The target was a class V aminotransferase from Litoreibacter, of which the sequence shown may be a single domain.

Target sequence: MITPTKMTADISICAQPSARDVGLIHTLGFKSILCNRPDGEAIDQSLYEEMRQAAAYSGLKAAYLPIGQDGPTEADVEKLAELVRTLPRPILAYCETGDRCERLINAMMASEV

Starting antibody Fv: VH: QVQLQESGPGLVKPSETLSLTCTVSGFSVSNTGNHWVRQAPGKGLEWLGVIQGSGVTHYNTPFTSRLTISVDTSKNQFSLKLSSVTAADTAVYYCARQFFDGLDHWGQGTLVTVSS VL: EIVLTQSPDFQSVTPKEKVTITCRASQSVDDYLHWYQQKPDQSPKLLIKHATELQSGIPSRFSGSGSGTDFTLTINSLEAEDAATYYCQQTDGSTATFGQGTKLEIK

Predicted structure:
């Protein structure tokens, strides 16, 4: 089950979906997925390449910006800003629980001028 | 076409380190889960561990002190080292790929005998 | 630690019969439960993934069911070539352990 939480007009967050959920993500109206979860945190975790292939099959764009447990960094925030500018909207970002995504997006919003 | 092939010595002396390499083709080890599984003669399958495309490892609990799995993305290979072996480590060793959660492709297996 | 217990350990079967093999997990693995076939002197072969999804190239007489802790592999009309050992495997979380195996032989 996918339970997006809206963060901005263009970005929602969720806990890790599986590659099998990408069809539902498309049906919910998202145009892009943004993977913030580093590969290998769990064996049952869909790898980014699996998510990317599933996204391509459903006509979604995918991007990878892994945020470790100690992040986000200033460089991560800069990369997020570029992805938000270039990815088709709306965007669904995910990590294990959504918390790292939330911290990343909040950091970007705080840096806006 | 996806292929995996185990290679390494078939005979290892007790207390030494068992070392095997899996060479793959048709996919990149950086995009998959890369597993080692063994099977003692007449016995069932025993999962040893995995190295994910990121370099992160997970090991089966009995092996955490003796097992190292590594990956060499430039050679498209991953490897197993099992230290301090005994006769109980005699088995056929398989490498296998996890992609979309199943171990969907397996190597042929290689018998490693631990004997004096 | 998740322990998978298969039943039966061994079954002698007649061709064309329906065969059922069970796998019980010591705690829920949701649907991260997979089935493999291993013929003598061969590598294991993935049959079913995610409890119910038939792997490409596997005959439709094979099917899987269940979720959580109780799982079943069914062979609806046994062929002689299905004589093999069958293993369940869980991949939930941090391990990818196997059941002990179920050996099917032809009568």
């Amino acid at each position: 089950m996918i339970t997006p939480t809206k963060m901005t007009a263009d970005i929602s967050i969720c806990a890790q979906p599986s590659a099998r959920d990408v069809g539902l993500i498309h049906t919910l109206g998202f145009k892009s997925i943004l993977c913030n979860r580093p590969d290998g945190e769990a064996i049952d975790q869909s790898l980014y390449e699996e998510m990317r292939q599933a996204a391509a099959y459903s006509g979604l764009k995918a991007a990878y910006l892994p945020i470790g447990q100690d992040g986000p960094t200033e460089a991560d925030v800069e990369k997020l800003a570029e992805l938000v500018r270039t990815l088709p909207r709306p965007i669904l970002a995910y990590c294990e629980t959504g918390d790292r995504c939330e911290r990343l997006i909040n950091a970007m919003m705080a840096s806006e001028v | 076409q996806v292929q995996l092939q185990e290679s390494g010595p078939g005979l290892v002396k007790p207390s030494e380190t068992l070392s095997l390499t899996c060479t793959v083709s048709g996919f990149s080890v950086s995009n998959t889960g890369n597993h080692w599984v063994r099977q003692a003669p007449g016995k069932g399958l025993e999962w040893l561990g995995v190295i994910q495309g990121s370099g992160v490892t997970h090991y089966n609990t009995p092996f955490t002190s003796r097992l190292t799995i590594s990956v060499d993305t430039s050679k498209n290979q991953f490897s197993l080292k099992l230290s301090s072996v005994t006769a109980a480590d005699t088995a056929v060793y398989y490498c296998a790929r996890q992609f979309f959660d199943g171990l969907d492709h397996w190597g042929q297996g290689t018998l490693v005998t631990v004997s004096s | 630690e998740i322990v998978l217990t298969q039943s039966p350990d061994f079954q002698s079967v007649t061709p064309k019969e329906k065969v059922t093999i069970t796998c019980r997990a010591s705690q829920s693995v949701d649907d991260y439960l997979h089935w493999y076939q291993q013929k003598p002197d061969q590598s294991p072969k993935l049959l079913i993934k995610h409890a119910t999804e038939l792997q490409s190239g596997i005959p439709s007489r094979f099917s899987g069911s269940g979720s959580g802790t109780d799982f079943t592999l069914t062979i609806n009309s046994l062929e002689a070539e299905d004589a093999a050992t069958y293993y369940c495997q869980q991949t939930d979380g941090s391990t990818a352990t196997f059941g002990q195996g179920t050996k099917l032989e032809i009568k």

The site was largely acidic, comprising loop residues D39 to D44 and L47 together with helical residues A19, R20, E49, E50 and Q53. Binder residues are marked HC (heavy chain) or LC (light chain) and numbered sequentially along each chain; unmarked residues belong to the target. All structures and binding outcomes were computed, and none came from measurement. The starting design served as the first running best.

## Variant 1: HC F99Y

With HC F99Y in place, the binder was predicted to fall far short of the running best. HC F99, in CDR-H3, had packed against E49, E50 and Q53, whereas the variant could not be placed reliably. The added hydroxyl may have lacked room against this helix.

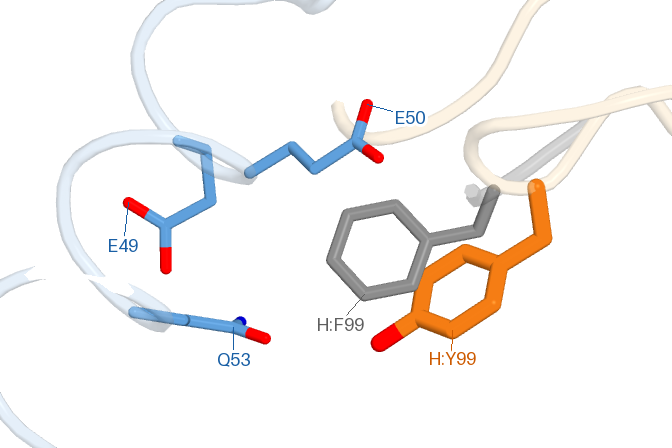
HC F99Y beside E49, E50 and Q53, with the old side chain gray, the new one orange and target residues blue. The close-ups each come from a single predicted structure, whose polar contacts are dashed; the text follows the consensus of the predictions, so the two can differ.

## Variant 2: HC S54D

Modelling flagged HC S54D as probably binding far more loosely than the running best. The CDR-H2 serine had grazed D39, and with aspartate no dependable binding mode emerged. Repulsion between neighbouring carboxylates was a plausible cause.

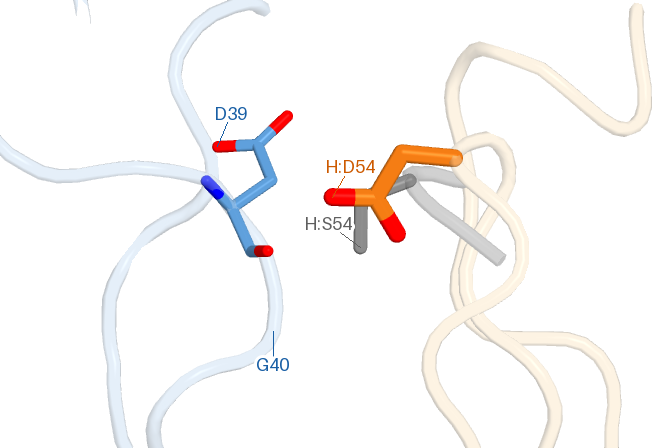
HC S54D laid onto the earlier pose, with D39 and G40.

## Variant 3: LC S94K

The LC S94K variant was predicted to bind more tightly than the running best and was carried forward. The CDR-L3 serine had brushed I43, while lysine lightly touched both I43 and E41. Such faint contacts explained little, although a positive charge may have complemented the acidic loop.

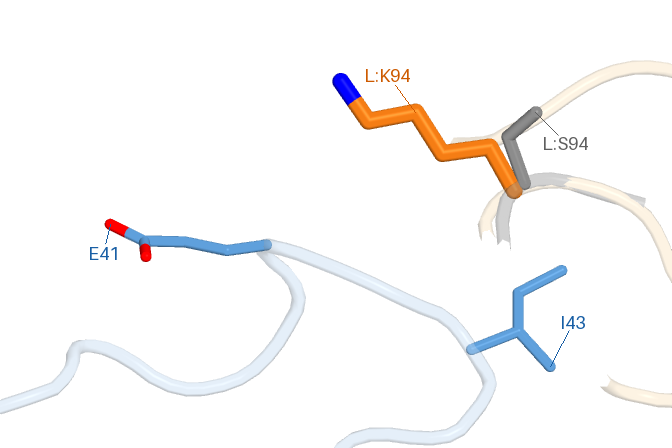
LC S94K with E41 and I43.

## Variant 4: LC T91N

Carrying LC T91N, the binder was expected to bind far worse than the running best. The CDR-L3 threonine had packed against I43 and shared a backbone hydrogen bond with D44. The variant's placement was uncertain, perhaps because asparagine offered a polar amide where I43 had met a partly nonpolar surface.

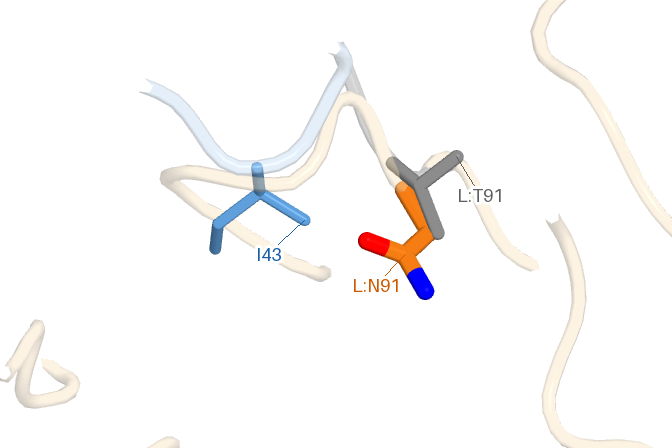
LC T91N laid onto the earlier pose, with I43.

## Variant 5: LC D31P

In the LC D31P variant, the modelled interaction was weakened. The CDR-L1 aspartate had formed a salt bridge with R20, which proline only skimmed. Loss of the charge pair was the simplest explanation, though proline may also have constrained the loop.

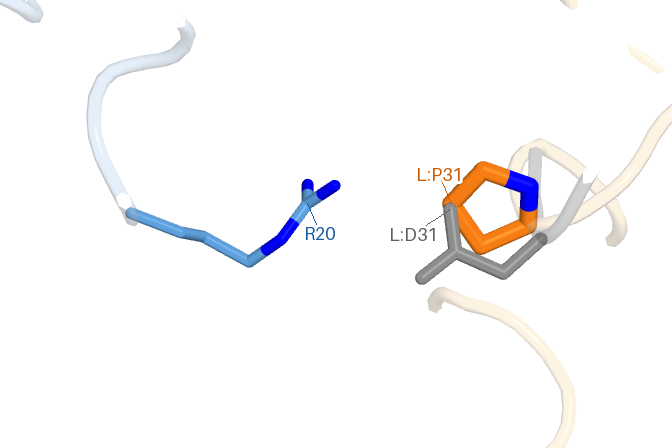
LC D31P with R20.

## Variant 6: HC T32F

The computed verdict on HC T32F was strongly detrimental. The CDR-H1 threonine had scarcely reached L47. Phenylalanine packed against E49 instead, but the backbone hydrogen bond between LC T91 and D44 disappeared, suggesting that accommodating the ring disturbed the fit elsewhere.

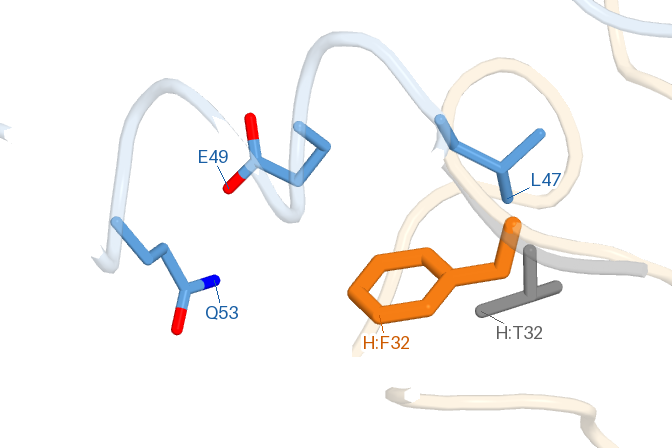
HC T32F with L47, E49 and Q53.

## Variant 7: HC Q98F

With HC Q98F in place, the binder was predicted to underperform the running best. The CDR-H3 glutamine had hydrogen-bonded to the I43 backbone; phenylalanine, lacking a polar group, merely brushed I43 and L47. Elsewhere, HC F100 gained packing against Q53, LC H50 gained a hydrogen bond to R20, and HC D101 no longer sat near the like-charged E50. These gains apparently did not offset the lost glutamine bond.

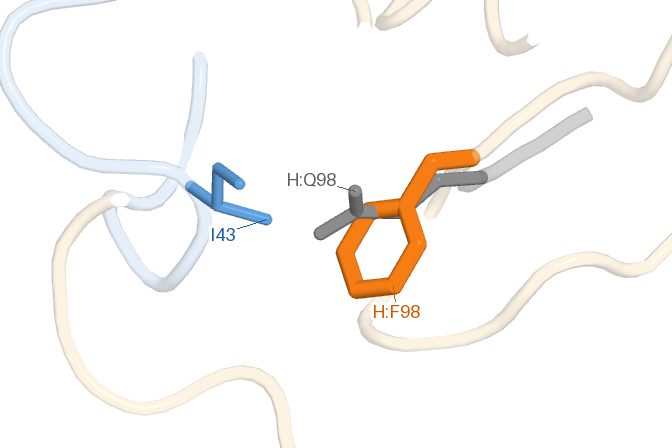
HC Q98F with I43.

## Variant 8: LC A96D

Modelling flagged LC A96D as probably binding much more loosely than the running best. The CDR-L3 alanine had lain at the edge of I43, and the variant gave no reliable complex. Burying a carboxylate beside a hydrophobic residue in an acidic loop was probably costly.

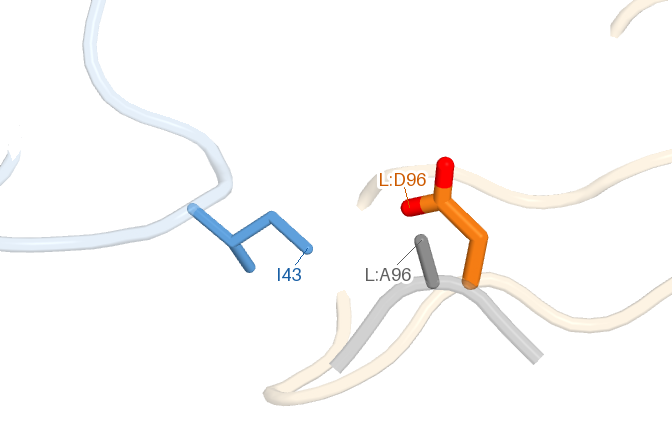
LC A96D with I43.

## Variant 9: LC G93W

The LC G93W variant was predicted to bind far less tightly than the running best. The glycine had joined CDR-L3 to I43 through a backbone-to-backbone hydrogen bond, whereas tryptophan left the binding mode unresolved. So close an approach of the backbones may have left no space for an indole.

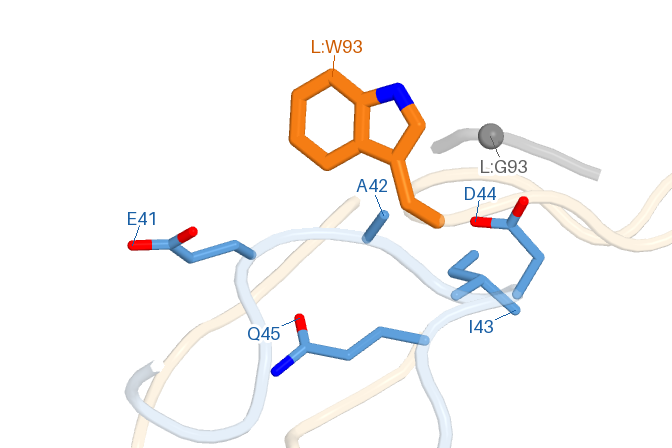
LC G93W laid onto the earlier pose, with E41, A42, I43, D44 and Q45.

## Variant 10: HC F99I

Carrying HC F99I, the binder was expected to bind far worse than the running best. No convincing arrangement replaced the phenylalanine's packing against E49, E50 and Q53. Together with the tyrosine result, this suggested that neither hydrophobicity nor aromaticity sufficed, and that the surface suited a flat, unsubstituted ring.

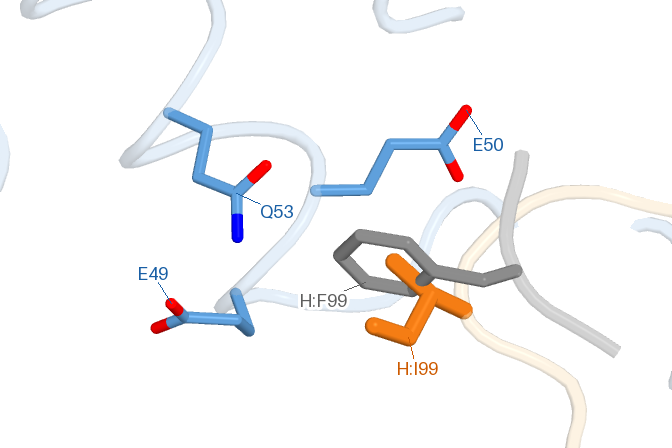
HC F99I with E49, E50 and Q53.

## Variant 11: HC G33S

In the HC G33S variant, the modelled interaction was weakened. Both glycine and serine made only marginal contact with L47 from CDR-H1. LC E53 gained a salt bridge with R20, and the close approach of HC D101 to E50 was relieved. Both changes looked favorable, so the contacts did not explain the outcome.

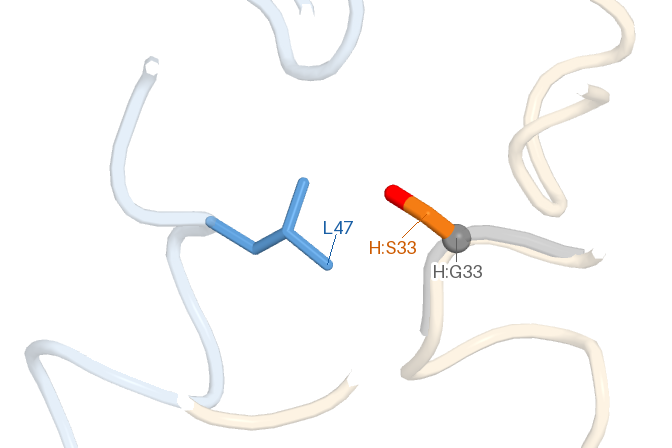
HC G33S with L47.

## Variant 12: HC S54R

The computed verdict on HC S54R was detrimental. In the running best at this stage, the serine hydrogen-bonded to the D39 backbone, while arginine made no persistent target contact. Since both charges had fared worse here, a small neutral hydroxyl seemed to matter more than charge complementarity.

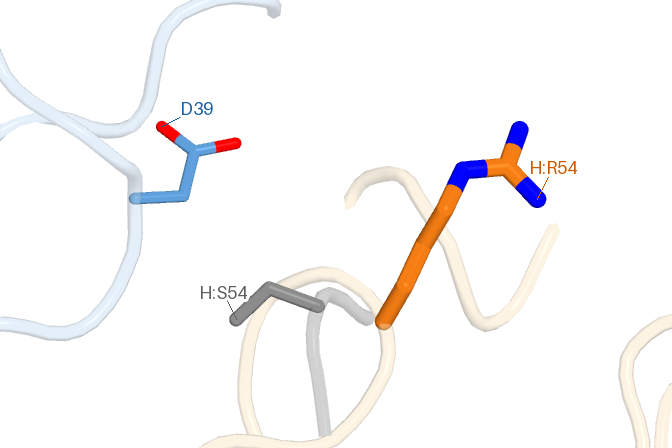
HC S54R with D39.

## Variant 13: LC D92Y

With LC D92Y in place, the binder was predicted to outbind the running best, and the mutation was retained alongside LC S94K. The CDR-L3 aspartate had sat close to the like-charged D44, whereas tyrosine packed against that residue. The benefit could have come from removing repulsion, adding packing, or both.

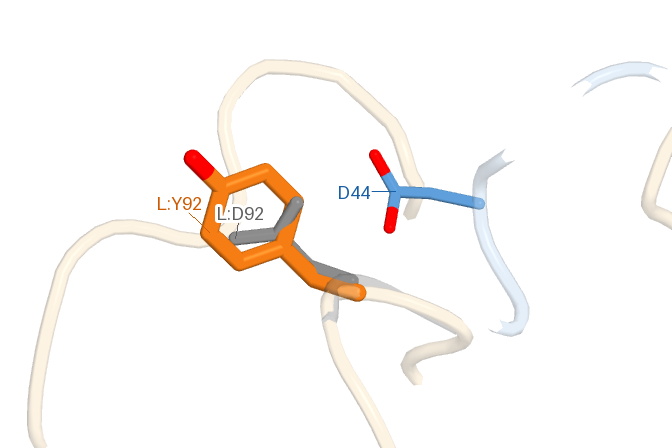
LC D92Y with D44.

## Variant 14: HC Q52Y

Modelling flagged HC Q52Y as probably binding more tightly than the running best, and it was carried forward. The CDR-H2 glutamine had rested against G40. Tyrosine kept that contact and extended to L47, while LC Y32 gained a hydrogen bond to the D44 backbone. The ring plausibly gave the leucine a nonpolar partner, though the new bond may also have contributed.

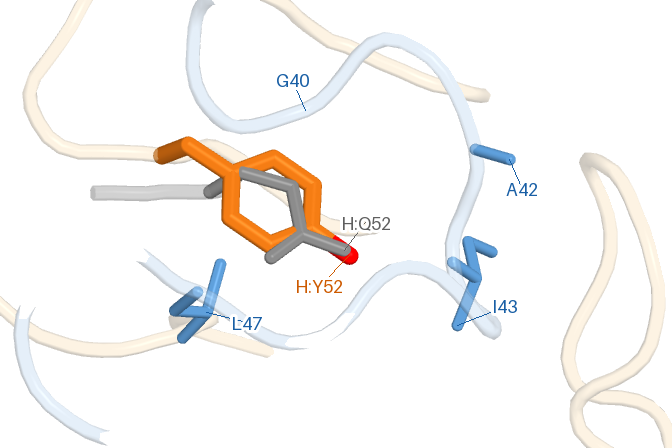
HC Q52Y with G40, A42, I43 and L47.

## Variant 15: HC G33F

The HC G33F variant was predicted to bind far less tightly than the running best. Where glycine had grazed L47, phenylalanine packed against G40, A42, I43 and L47. HC Y52 also gained packing and a hydrogen bond with D39, and HC H58 bonded to the E41 backbone. However, packing was lost between HC N31 and E49, HC W47 and I43, and HC V56 and G40. Because serine had also fared worse, even a small side chain here may have altered how the target loop was seated.

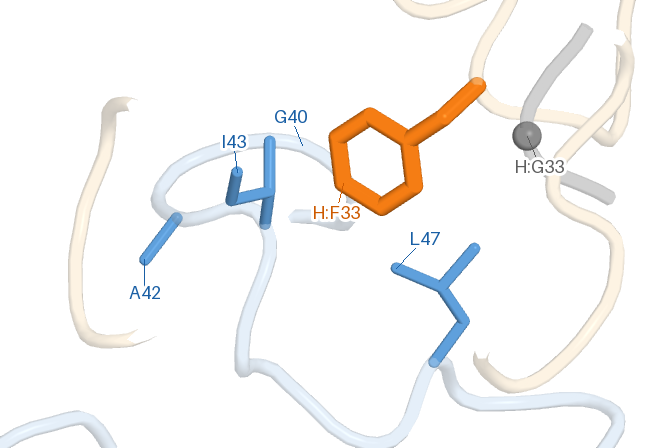
HC G33F with G40, A42, I43 and L47.

## Variant 16: LC H50W

Carrying LC H50W, the binder was expected to bind much like the running best, and the mutation was not retained. Histidine and tryptophan both packed against R20 from CDR-L2. LC Y32 lost its hydrogen bond to the D44 backbone and LC Y92 its packing against D44; the contacts did not reveal what compensated.

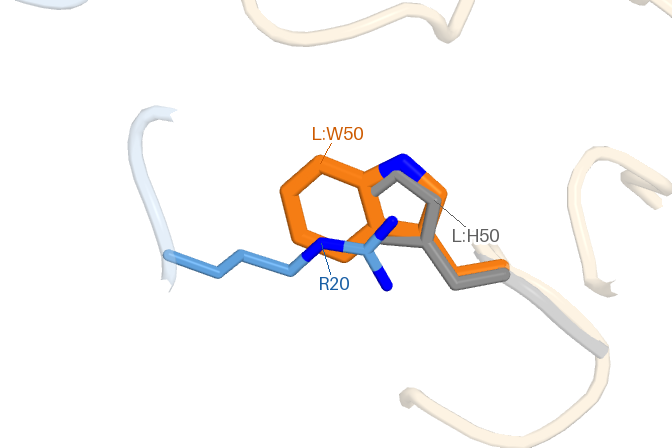
LC H50W with R20.

## Overall best and site preferences

The overall best combined LC S94K, LC D92Y and HC Q52Y. It was predicted to bind far better than the starting design, and its interface was modelled with confidence.

Final sequence: VH: QVQLQESGPGLVKPSETLSLTCTVSGFSVSNTGNHWVRQAPGKGLEWLGVIYGSGVTHYNTPFTSRLTISVDTSKNQFSLKLSSVTAADTAVYYCARQFFDGLDHWGQGTLVTVSS VL: EIVLTQSPDFQSVTPKEKVTITCRASQSVDDYLHWYQQKPDQSPKLLIKHATELQSGIPSRFSGSGSGTDFTLTINSLEAEDAATYYCQQTYGKTATFGQGTKLEIK

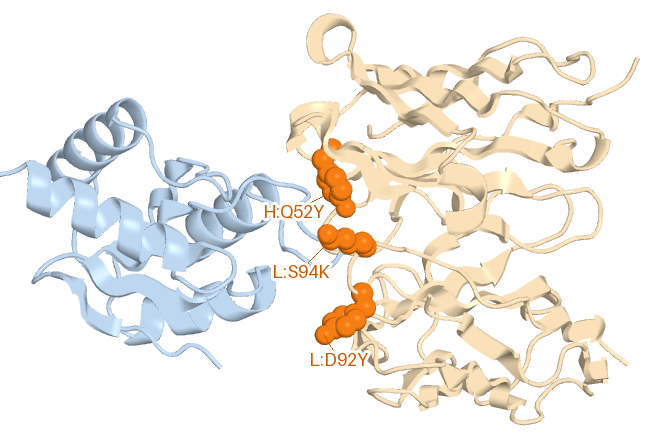
The whole final complex, with the target pale blue, the binder pale orange and side chains differing from the start as orange spheres.

The predictions favored a binder that enclosed I43 and hydrogen-bonded to the backbone around it. HC W47, HC V50, HC H58 and LC T91 supplied the packing, while HC S54, HC H58, HC Q98, LC Y32, LC T91 and LC G93 supplied the bonds. On the helices, the models favored phenylalanine at HC 99 and an acidic side chain at LC 31 facing R20; HC F100 also contacted A19 and E50 but was not varied. Around the loop, they preferred tyrosine at HC 52 and LC 92, lysine at LC 94, serine at HC 54, glutamine at HC 98 and threonine at LC 91. LC 50 tolerated either histidine or tryptophan.

The predictions disfavored aspartate beside the acidic loop at HC 54, LC 92 and LC 96, as well as arginine at HC 54. They also argued against enlarging HC T32, HC G33 or LC G93, even where the larger side chain made new contacts.